Client: The target is a DUF3347 domain-containing protein from Maribacter, possibly just one domain of it.

Target sequence: MKKVTIALMTMILMLSLACKEEKKVAEPSNQEPAIEKQSKDMAAASFDDESTYALFKEYQKLRVALVETAPDKAKVAAEEMKAAVGESFTEISTLADEISKAGDVEKQREQFSQLTEKVEPIFKGSIEGGEIYKQFCPMAFEGKGGYWISDASEIRNPYYGDKMLTCGKVTETIQ

Starting minibinder: QERERRRRIRQEMQETRRMIRIALRRLRELLSGPPSEEEQEIIEMILQALRALMQEYRRLAQQ

Predicted structure:
């Protein structure tokens, strides 16, 4: 118990020093992975109906606005989302309206997390081509964690923006 | 200009420190017992975030 606690504190301190990177060798990291995964991300997702595709496009605009920490852009994207879904998806229309009226980016992010829970089954049920990515950051919302859905596998965190842009992981590829 | 720049840097350092505290609290919680396989993945993500946050804190402190 004490030994594990001391080792953890030492490891955290060494982690800071490792960011300066004096010596990192156990594994030579000459492996080079990533290009094929980026090419997959360039395939556009398609859906079996126009309403879901419109919702998906507005969802992506909203996600990007939150990545940029741009509440005015998020407001516009949410207004466009509300217009695109009309009466077809009442809960989504309500959340979009609330996001457009929130007035600050942190409230918009909280409502975006709830919106993600509502749109996920809609996207899963309608996707017929390409790939979309369910992503997760464990730090969001005071450490409770938060999900989002992206048209790209690259992590660009909408809950933190530039403060922790790459915090997250793809937890599910939806196709 | 200089006064606003210093205030912005202090605010960013305060927010970065808050995020470090969140990461450390979550690590303490997850390590209170043997972590599951899912919890091990979360721990790794938090450690990566913590490393980036500590780098950012140093960057801000050098401004």
């Amino acid at each position: 118990m004490k030994k594990v606690t001391i080792a953890l504190m030492t490891m955290i301190l060494m982690l800071s020093l490792a960011c300066k990177e004096e010596k990192k060798v156990a594994e030579p990291s000459n492996q080079e992975p990533a290009i094929e995964k980026q090419s997959k991300d360039m395939a556009a997702a398609s859906f079996d109906d126009e309403s879901t595709y419109a919702l998906f496009k507005e969802y992506q605009k909203l996600r990007v606005a939150l990545v940029e920490t741009a509440p005015d852009k998020a407001k516009v994207a949410a207004e466009e989302m509300k217009a695109a879904v009309g009466e077809s998806f009442t809960e989504i229309s309500t959340l979009a309206d609330e996001i457009s009226k929130a007035g600050d980016v942190e409230k918009q992010r909280e409502q975006f997390s709830q919106l993600t829970e509502k749109v996920e089954p809609i996207f899963k049920g309608s996707i017929e081509g390409g790939e979309i990515y369910k992503q997760f950051c464990p730090m969001a919302f005071e450490g409770k964690g938060g999900y989002w859905i992206s048209d790209a596998s690259e992590i660009r965190n909408p809950y933190y923006g530039d403060k922790m842009l790459t915090c997250g992981k793809v937890t599910e590829t939806i196709q | 200009q200089e006064r606003e720049r210093r205030r912005r840097i202090r605010q960013e350092m305060q927010e970065t420190r808050r995020m470090i505290r969140i990461a450390l609290r979550r690590l303490r919680e997850l390590l209170s017992g043997p972590p599951s396989e899912e919890e091990q993945e979360i721990i790794e993500m938090i450690l990566q975030a913590l490393r980036a946050l500590m780098q950012e804190y140093r960057r801000l402190a050098q401004q």

How does this design sit?

Consultant: All structures and binding effects here are predicted by computer, not measured in a laboratory. Two binder helices lie mostly against target loops. On the first, Met19 packs on the target's Tyr160, Lys163 and Met164, Ile22 and Ala23 meet Met139, and Arg18 and Arg25 form salt bridges with Glu142. On the second, Ile42, Met45 and Ile46 cover the target's Pro138, Leu53 rests on Met164, and Glu41 pairs with Lys169. Any residue numbered above 63 is the target's.

Client: What does the first trial, I22Y+A23L+M45E, do?

Consultant: It comes out far behind in the prediction, with no reliable pose. Ile22 and Ala23 sit against the target's Met139, so larger side chains may crowd it. Glutamate also brings charge to where Met45 covers Phe136 and Pro138.

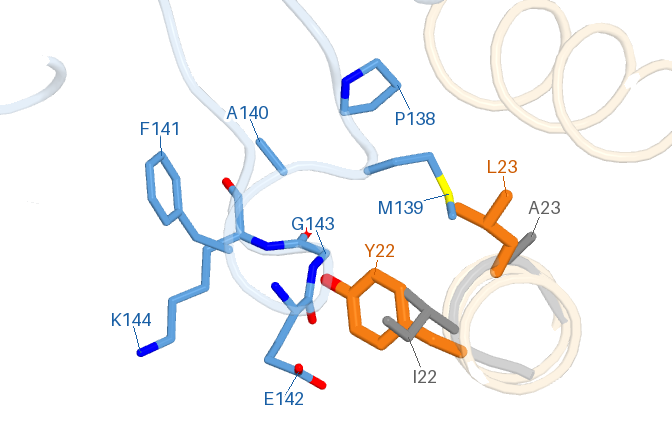
I22Y+A23L laid onto the earlier pose near the target's Met139 and Glu142, with old side chains gray, new ones orange and target residues blue. Dashes in these pictures mark polar contacts in a single prediction; the text counts only contacts that most of the models share.

Client: And E41D+I46L+A52Q?

Consultant: Predicted binding is stronger, making this the best design so far. Leu46 keeps the contact with the target's Pro138 and adds Met139, while Gln52 grazes Thr166. The shorter Asp41 only brushes Lys169, and Arg25 loses its salt bridge. Broader nonpolar packing may outweigh those losses, though no replacement is isolated.

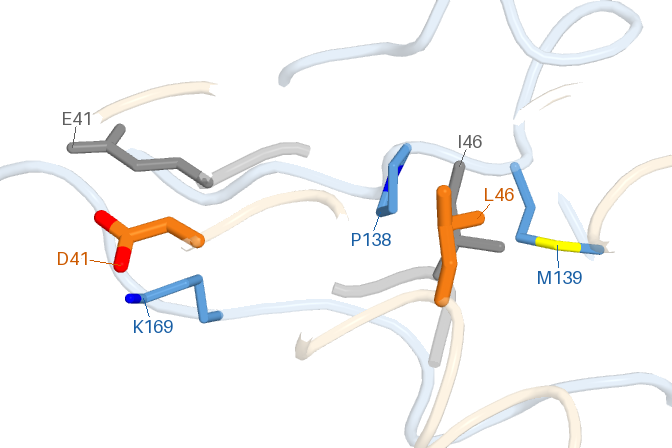
I46L+E41D beside the target's Pro138, Met139 and Lys169.

Client: Building on that, what about I20A+A49E+L50I?

Consultant: It scores below the best design so far. Binder positions 20 and 50 make no steady target contact before or after. Ala49 only skims the target's Met164, whereas Glu49 presses on Cys167, perhaps placing too much bulk and charge in a nonpolar spot.

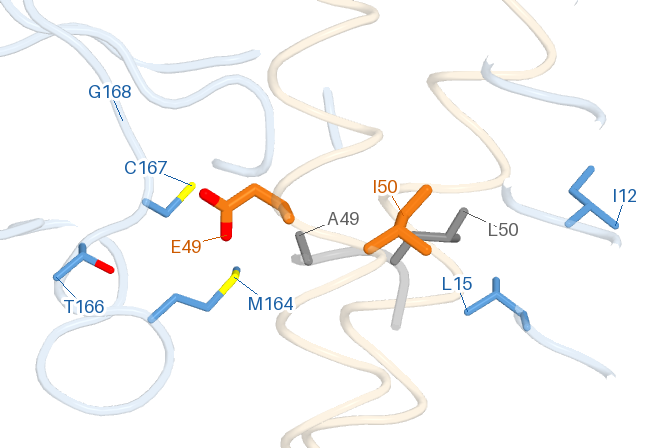
A49E+L50I with the target's Met164, Cys167 and Leu15.

Client: How does M19W+L46I+A49V fare?

Consultant: Predicted affinity falls sharply. Trp19 keeps only the target's Tyr160 out of methionine's three partners, and the binder's Glu15 loses a salt bridge to Lys163. Ile46 gives up Met139. Val49 reaches Met139 and Cys167, but the added contact evidently does not compensate.

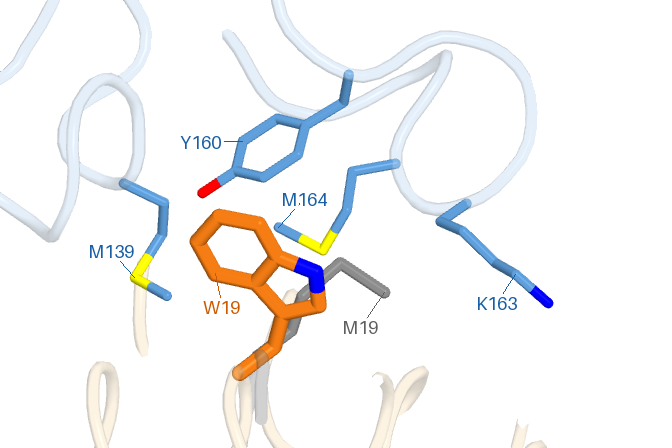
M19W among the target's Tyr160, Lys163 and Met164.

Client: What happens with M19E+L31M+M54L?

Consultant: It scores about level, so the best design so far stays. The pose shifts, and Glu19 packs on and hydrogen-bonds to the target's Tyr160, letting go of Lys163 and Met164. Binder positions 31 and 54 stay clear of the target. A polar bond may be making up for lost packing.

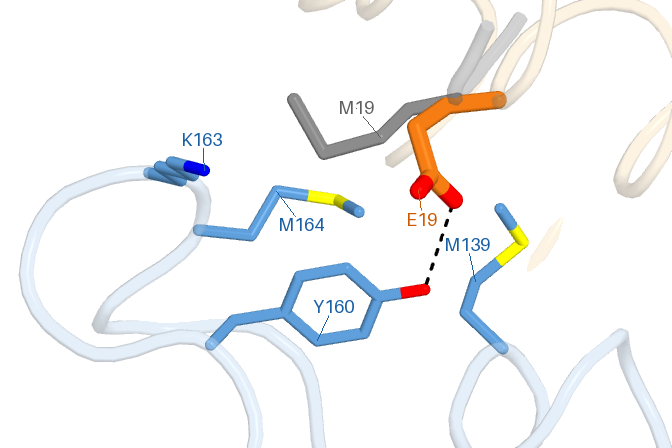
M19E near the target's Tyr160 and Lys163.

Client: And L46E+A49L?

Consultant: Predicted binding is much weaker, and no dependable pose emerges. Glutamate replaces the leucine covering the target's Pro138 and Met139, which offer a charge little in return. Leucine may also be too large for Ala49's place beside Met164.

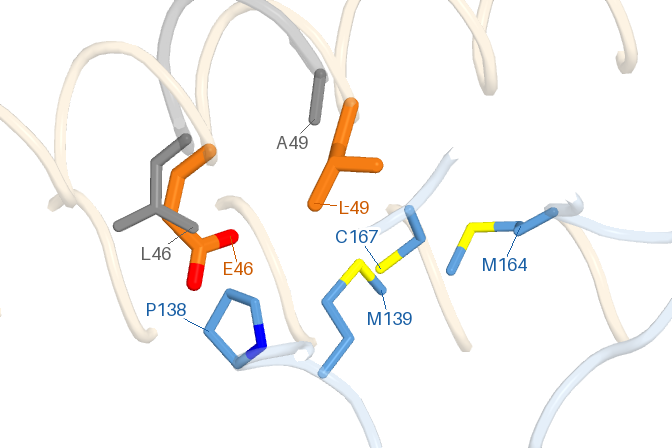
A49L+L46E with the target's Pro138, Met139 and Met164.

Client: What about M19T+A23I?

Consultant: This pair lands far behind in the prediction, with its placement uncertain. Threonine probably cannot match Met19's reach to the target's Tyr160, Lys163 and Met164, and isoleucine may crowd Met139 where Ala23 fits. Both also branch close to the backbone, which helices tend to disfavor.

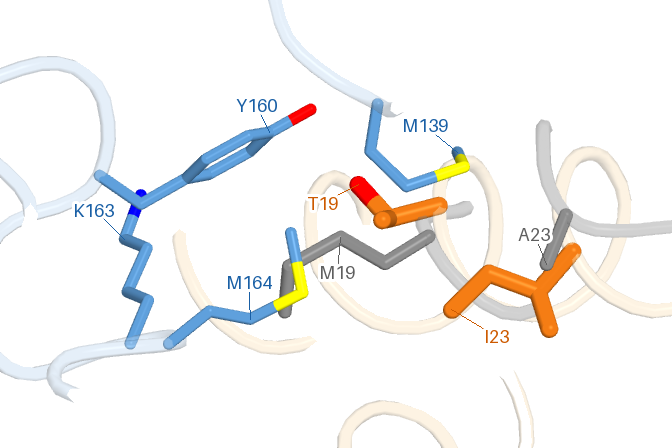
M19T+A23I beside the target's Met139, Tyr160 and Met164.

Client: How does L46A+L47P+A49F do?

Consultant: It scores far below the best design so far and has no trustworthy pose. Alanine removes most of the side chain covering the target's Pro138 and Met139, while phenylalanine adds a ring beside Met164. Leu47 has no steady target contact, but proline there could kink the second helix.

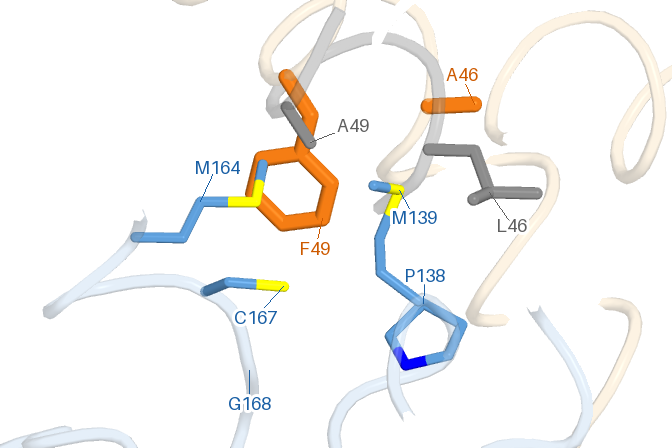
A49F+L46A laid onto the earlier pose near the target's Pro138, Met139 and Met164.

Client: And R3A+M19L+R51P?

Consultant: Predicted affinity drops steeply. In a shifted pose, Leu19 packs on the target's Met139, Tyr160 and Met164, but leaves Lys163, as does the Glu15 salt bridge. Binder positions 3 and 51 remain off the interface. Pro51 could still distort its helix, so leucine cannot be blamed alone.

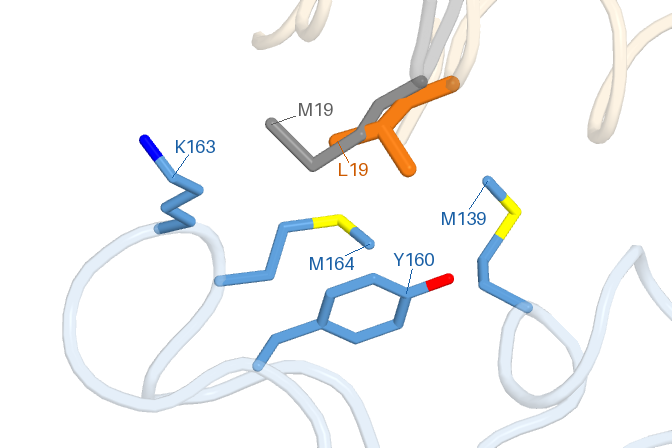
M19L among the target's Met139, Tyr160 and Met164.

Client: What does M19I+A23E+L46K give?

Consultant: Much weaker predicted binding. The pose moves, Ile19 retains only the target's Tyr160, and Glu23 lies against Met139. Lys46 stays on Pro138 and hydrogen-bonds to the backbone there and at Gly143. However, binder positions 22 and 46 both lose Met139, and Glu15 loses Lys163. The new hydrogen bonds seem a poor trade.

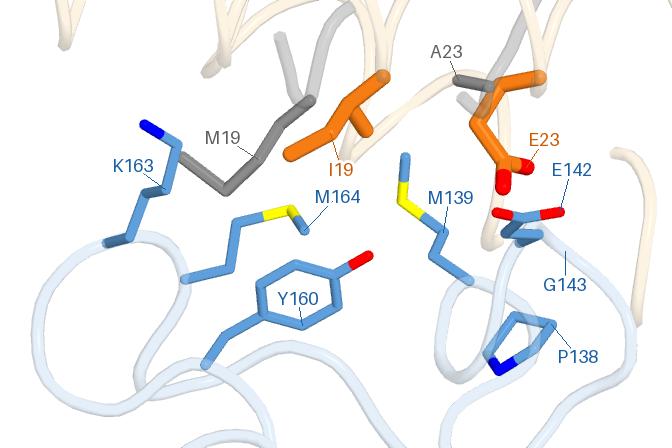
M19I+A23E near the target's Met139 and Tyr160.

Client: And M19D+E56Y?

Consultant: Predicted affinity rises, and this becomes the best design so far. Asp19 trades methionine's packing for a salt bridge with the target's Lys163, and Tyr56 packs on that lysine, where Glu56 had no steady contact. As the pose shifts, the binder's Glu12 and Thr16 engage Lys163 in place of Glu15, and Gln52 settles on Met164. Lysine has a charged tip on a nonpolar stem, so an acid and a ring plausibly suit it together.

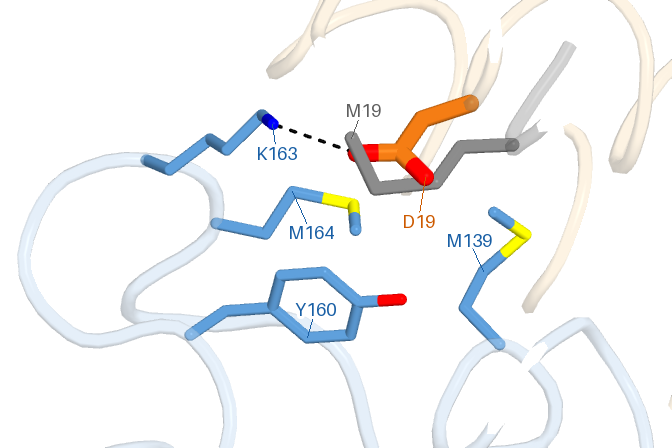
M19D beside the target's Lys163, Tyr160 and Met164.

Client: From that design, what about E12D+D19G+L24N?

Consultant: It falls far behind in the prediction. Asp12 keeps a salt bridge to the target's Lys163 and Glu15 gains one, but Gly19 loses its own and just grazes Met139. Thr16 and Leu53 leave the lysine as the pose shifts. Position 24 stays out of contact. Glycine may also loosen the helix.

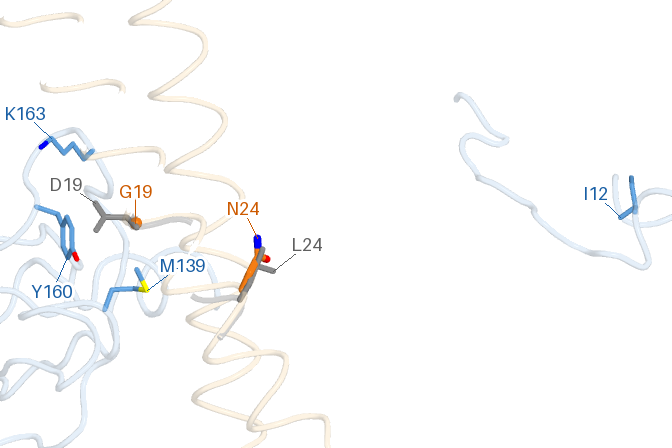
D19G+L24N with the target's Met139, Lys163 and Ile12.

Client: How about D19F+L31T+A49L?

Consultant: Predicted binding weakens greatly. Phe19 swaps the Lys163 salt bridge for packing on the target's Tyr160 and Met164, and Thr31 rests on the target's Val4. Leu49 adds Met164 to alanine's contact with Met139. The pose shifts, taking Met45 off Phe136 and Gln52 off Met164, so the added bulk may displace existing contacts.

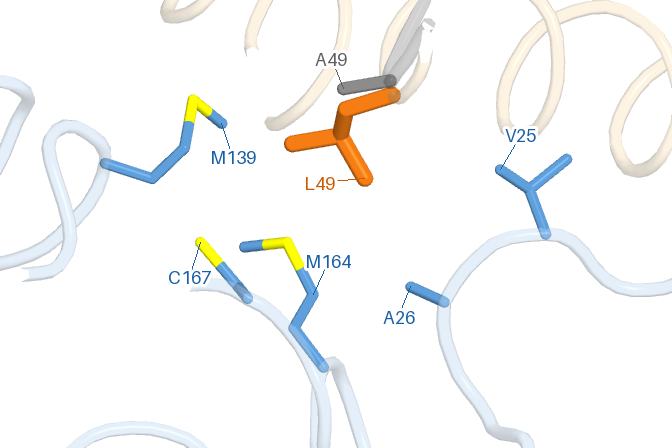
A49L near the target's Met139 and Met164, with the old binder laid onto the new pose.

Client: And D19G+R25L+M45L?

Consultant: This scores far below the best design so far. Gly19 again forfeits the salt bridge to the target's Lys163, and Leu25 loses arginine's faint touch on Glu142. Leu45 keeps Pro138, Gly168 and Lys169 but misses Phe136, while Leu46 slips off Pro138. Methionine's longer, flexible chain may span this patch better.

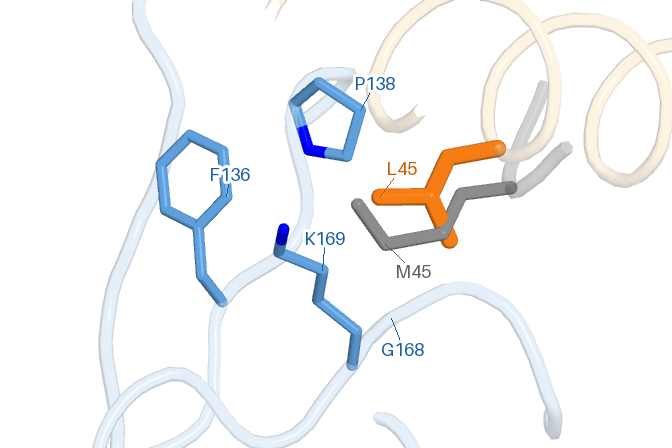
M45L with the target's Phe136, Pro138, Gly168 and Lys169.

Client: What happens with A49L+Y56E+R58N?

Consultant: Predicted affinity falls a long way. Leu49 meets the target's Cys167 instead of Met139, Glu56 loses tyrosine's packing on Lys163, and Asn58 drops faint contacts with the target's Cys19 and Lys23. In the altered pose, the binder's Glu12 and Arg18 lose their salt bridges. Apparently an acid at position 56 does not stand in for the ring, though Leu49 may share the blame.

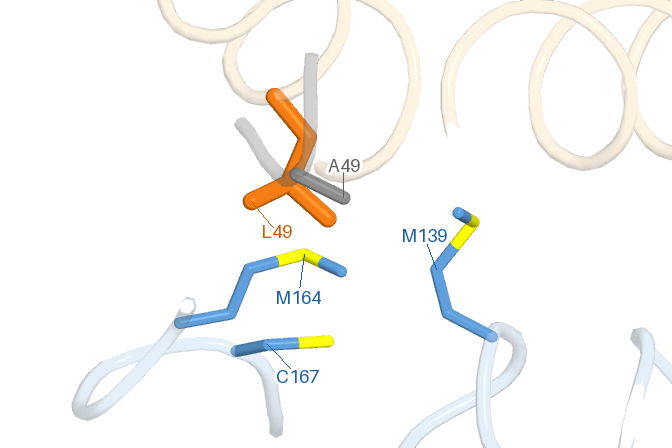
A49L among the target's Met139, Met164 and Cys167.

Client: And E15D+D19S+L50A?

Consultant: It comes out behind in the prediction. Asp15 brushes the target's Lys163 just as glutamate does. Ser19 only grazes Lys163 and Met139, with no charge for a salt bridge, and Ala50 loses leucine's packing on the target's Leu15. Either loss could contribute.

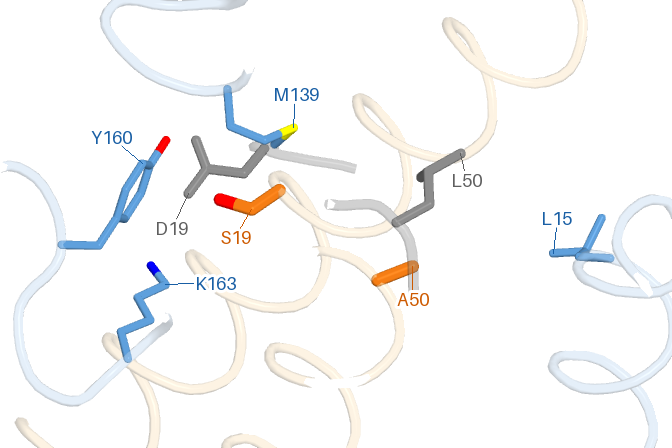
D19S+L50A with the target's Lys163, Met139 and Leu15.

Client: What does M54T+R58H do?

Consultant: Predicted binding is essentially unchanged, and the pair is not kept. The binder's Met54 and Arg58 lightly touch the target's Leu15, Cys19 and Lys23, and neither new residue makes steady contact. Those peripheral touches appear to matter little.

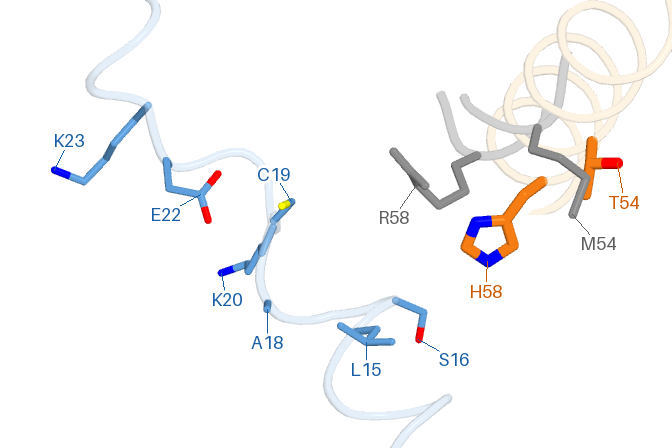
R58H+M54T near the target's Leu15, Cys19 and Lys23.

Client: How does D19V+L53E+Q55H fare?

Consultant: Far behind in the prediction. Val19 packs on the target's Met139 and Met164 but cannot pair with Lys163. Glu53 keeps Met164 yet loses the lysine, and His55 leaves the target's Glu22. The shifted pose restores Arg25's salt bridge to Glu142, which seems not to offset the poorer enclosure of Lys163.

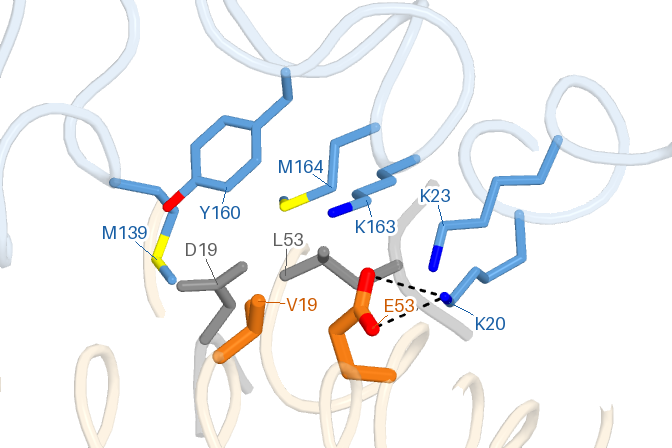
L53E+D19V beside the target's Met139, Lys163 and Met164.

Client: And R18H+I20Q+Q48D?

Consultant: Predicted binding strengthens, so all three replacements are kept. His18 hydrogen-bonds to the target's Glu142 in place of arginine's salt bridge. Gln20, like isoleucine, has no steady target contact, and Asp48 newly grazes Thr166. These modest contact changes do not clearly explain the gain.

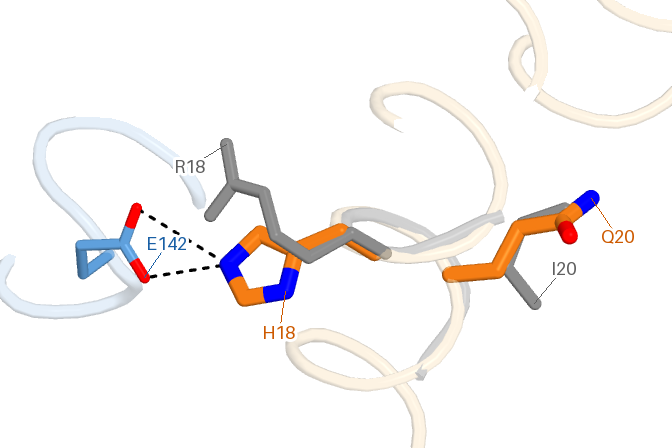
R18H+I20Q with the target's Glu142.

Client: Which design is best overall?

Consultant: That last one, carrying R18H+M19D+I20Q+E41D+I46L+Q48D+A52Q+E56Y. It scores far above the start, and its predicted interface is confident.

Final sequence: QERERRRRIRQEMQETRHDQRIALRRLRELLSGPPSEEEQDIIEMLLDALRQLMQYYRRLAQQ

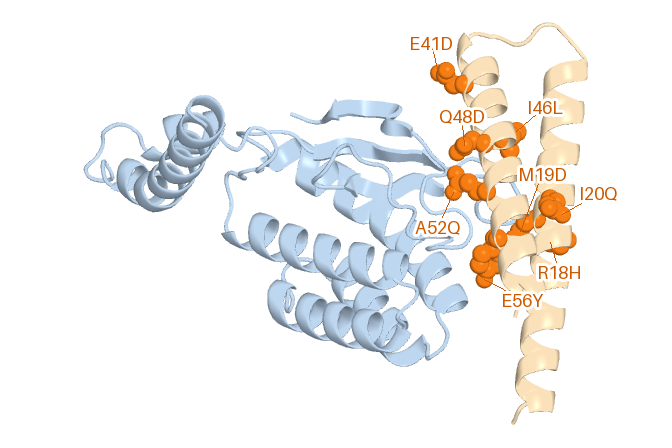
The whole final complex, with the target pale blue, the binder pale orange and side chains that differ from the start as orange spheres.

Client: So what does this target want from a binder?

Consultant: The predictions favor surrounding the target's Lys163, with acids at binder positions 12 and 19 for its charge, and Thr16, Leu53 and Tyr56 packed against it. They also favor nonpolar cover over Pro138 and Met139 from Ile22, Ile42, Met45 and Leu46, with Met45 reaching Phe136 and small alanines at 23 and 49.

Polar side chains complete the modelled interface. His18 bonds to the target's Glu142, Asp41 pairs with Lys169, and Gln52 hydrogen-bonds to Thr166 and the Leu165 backbone. Arg26 and Arg59 bond to the backbone at Gly143 and Asp162.

The predictions discourage larger residues at binder positions 23 and 49, charges at 45 and 46, removing the acid at 19, and proline within the second helix. Because the replacements all come in groups, these are patterns across trials, and no single residue's effect is established.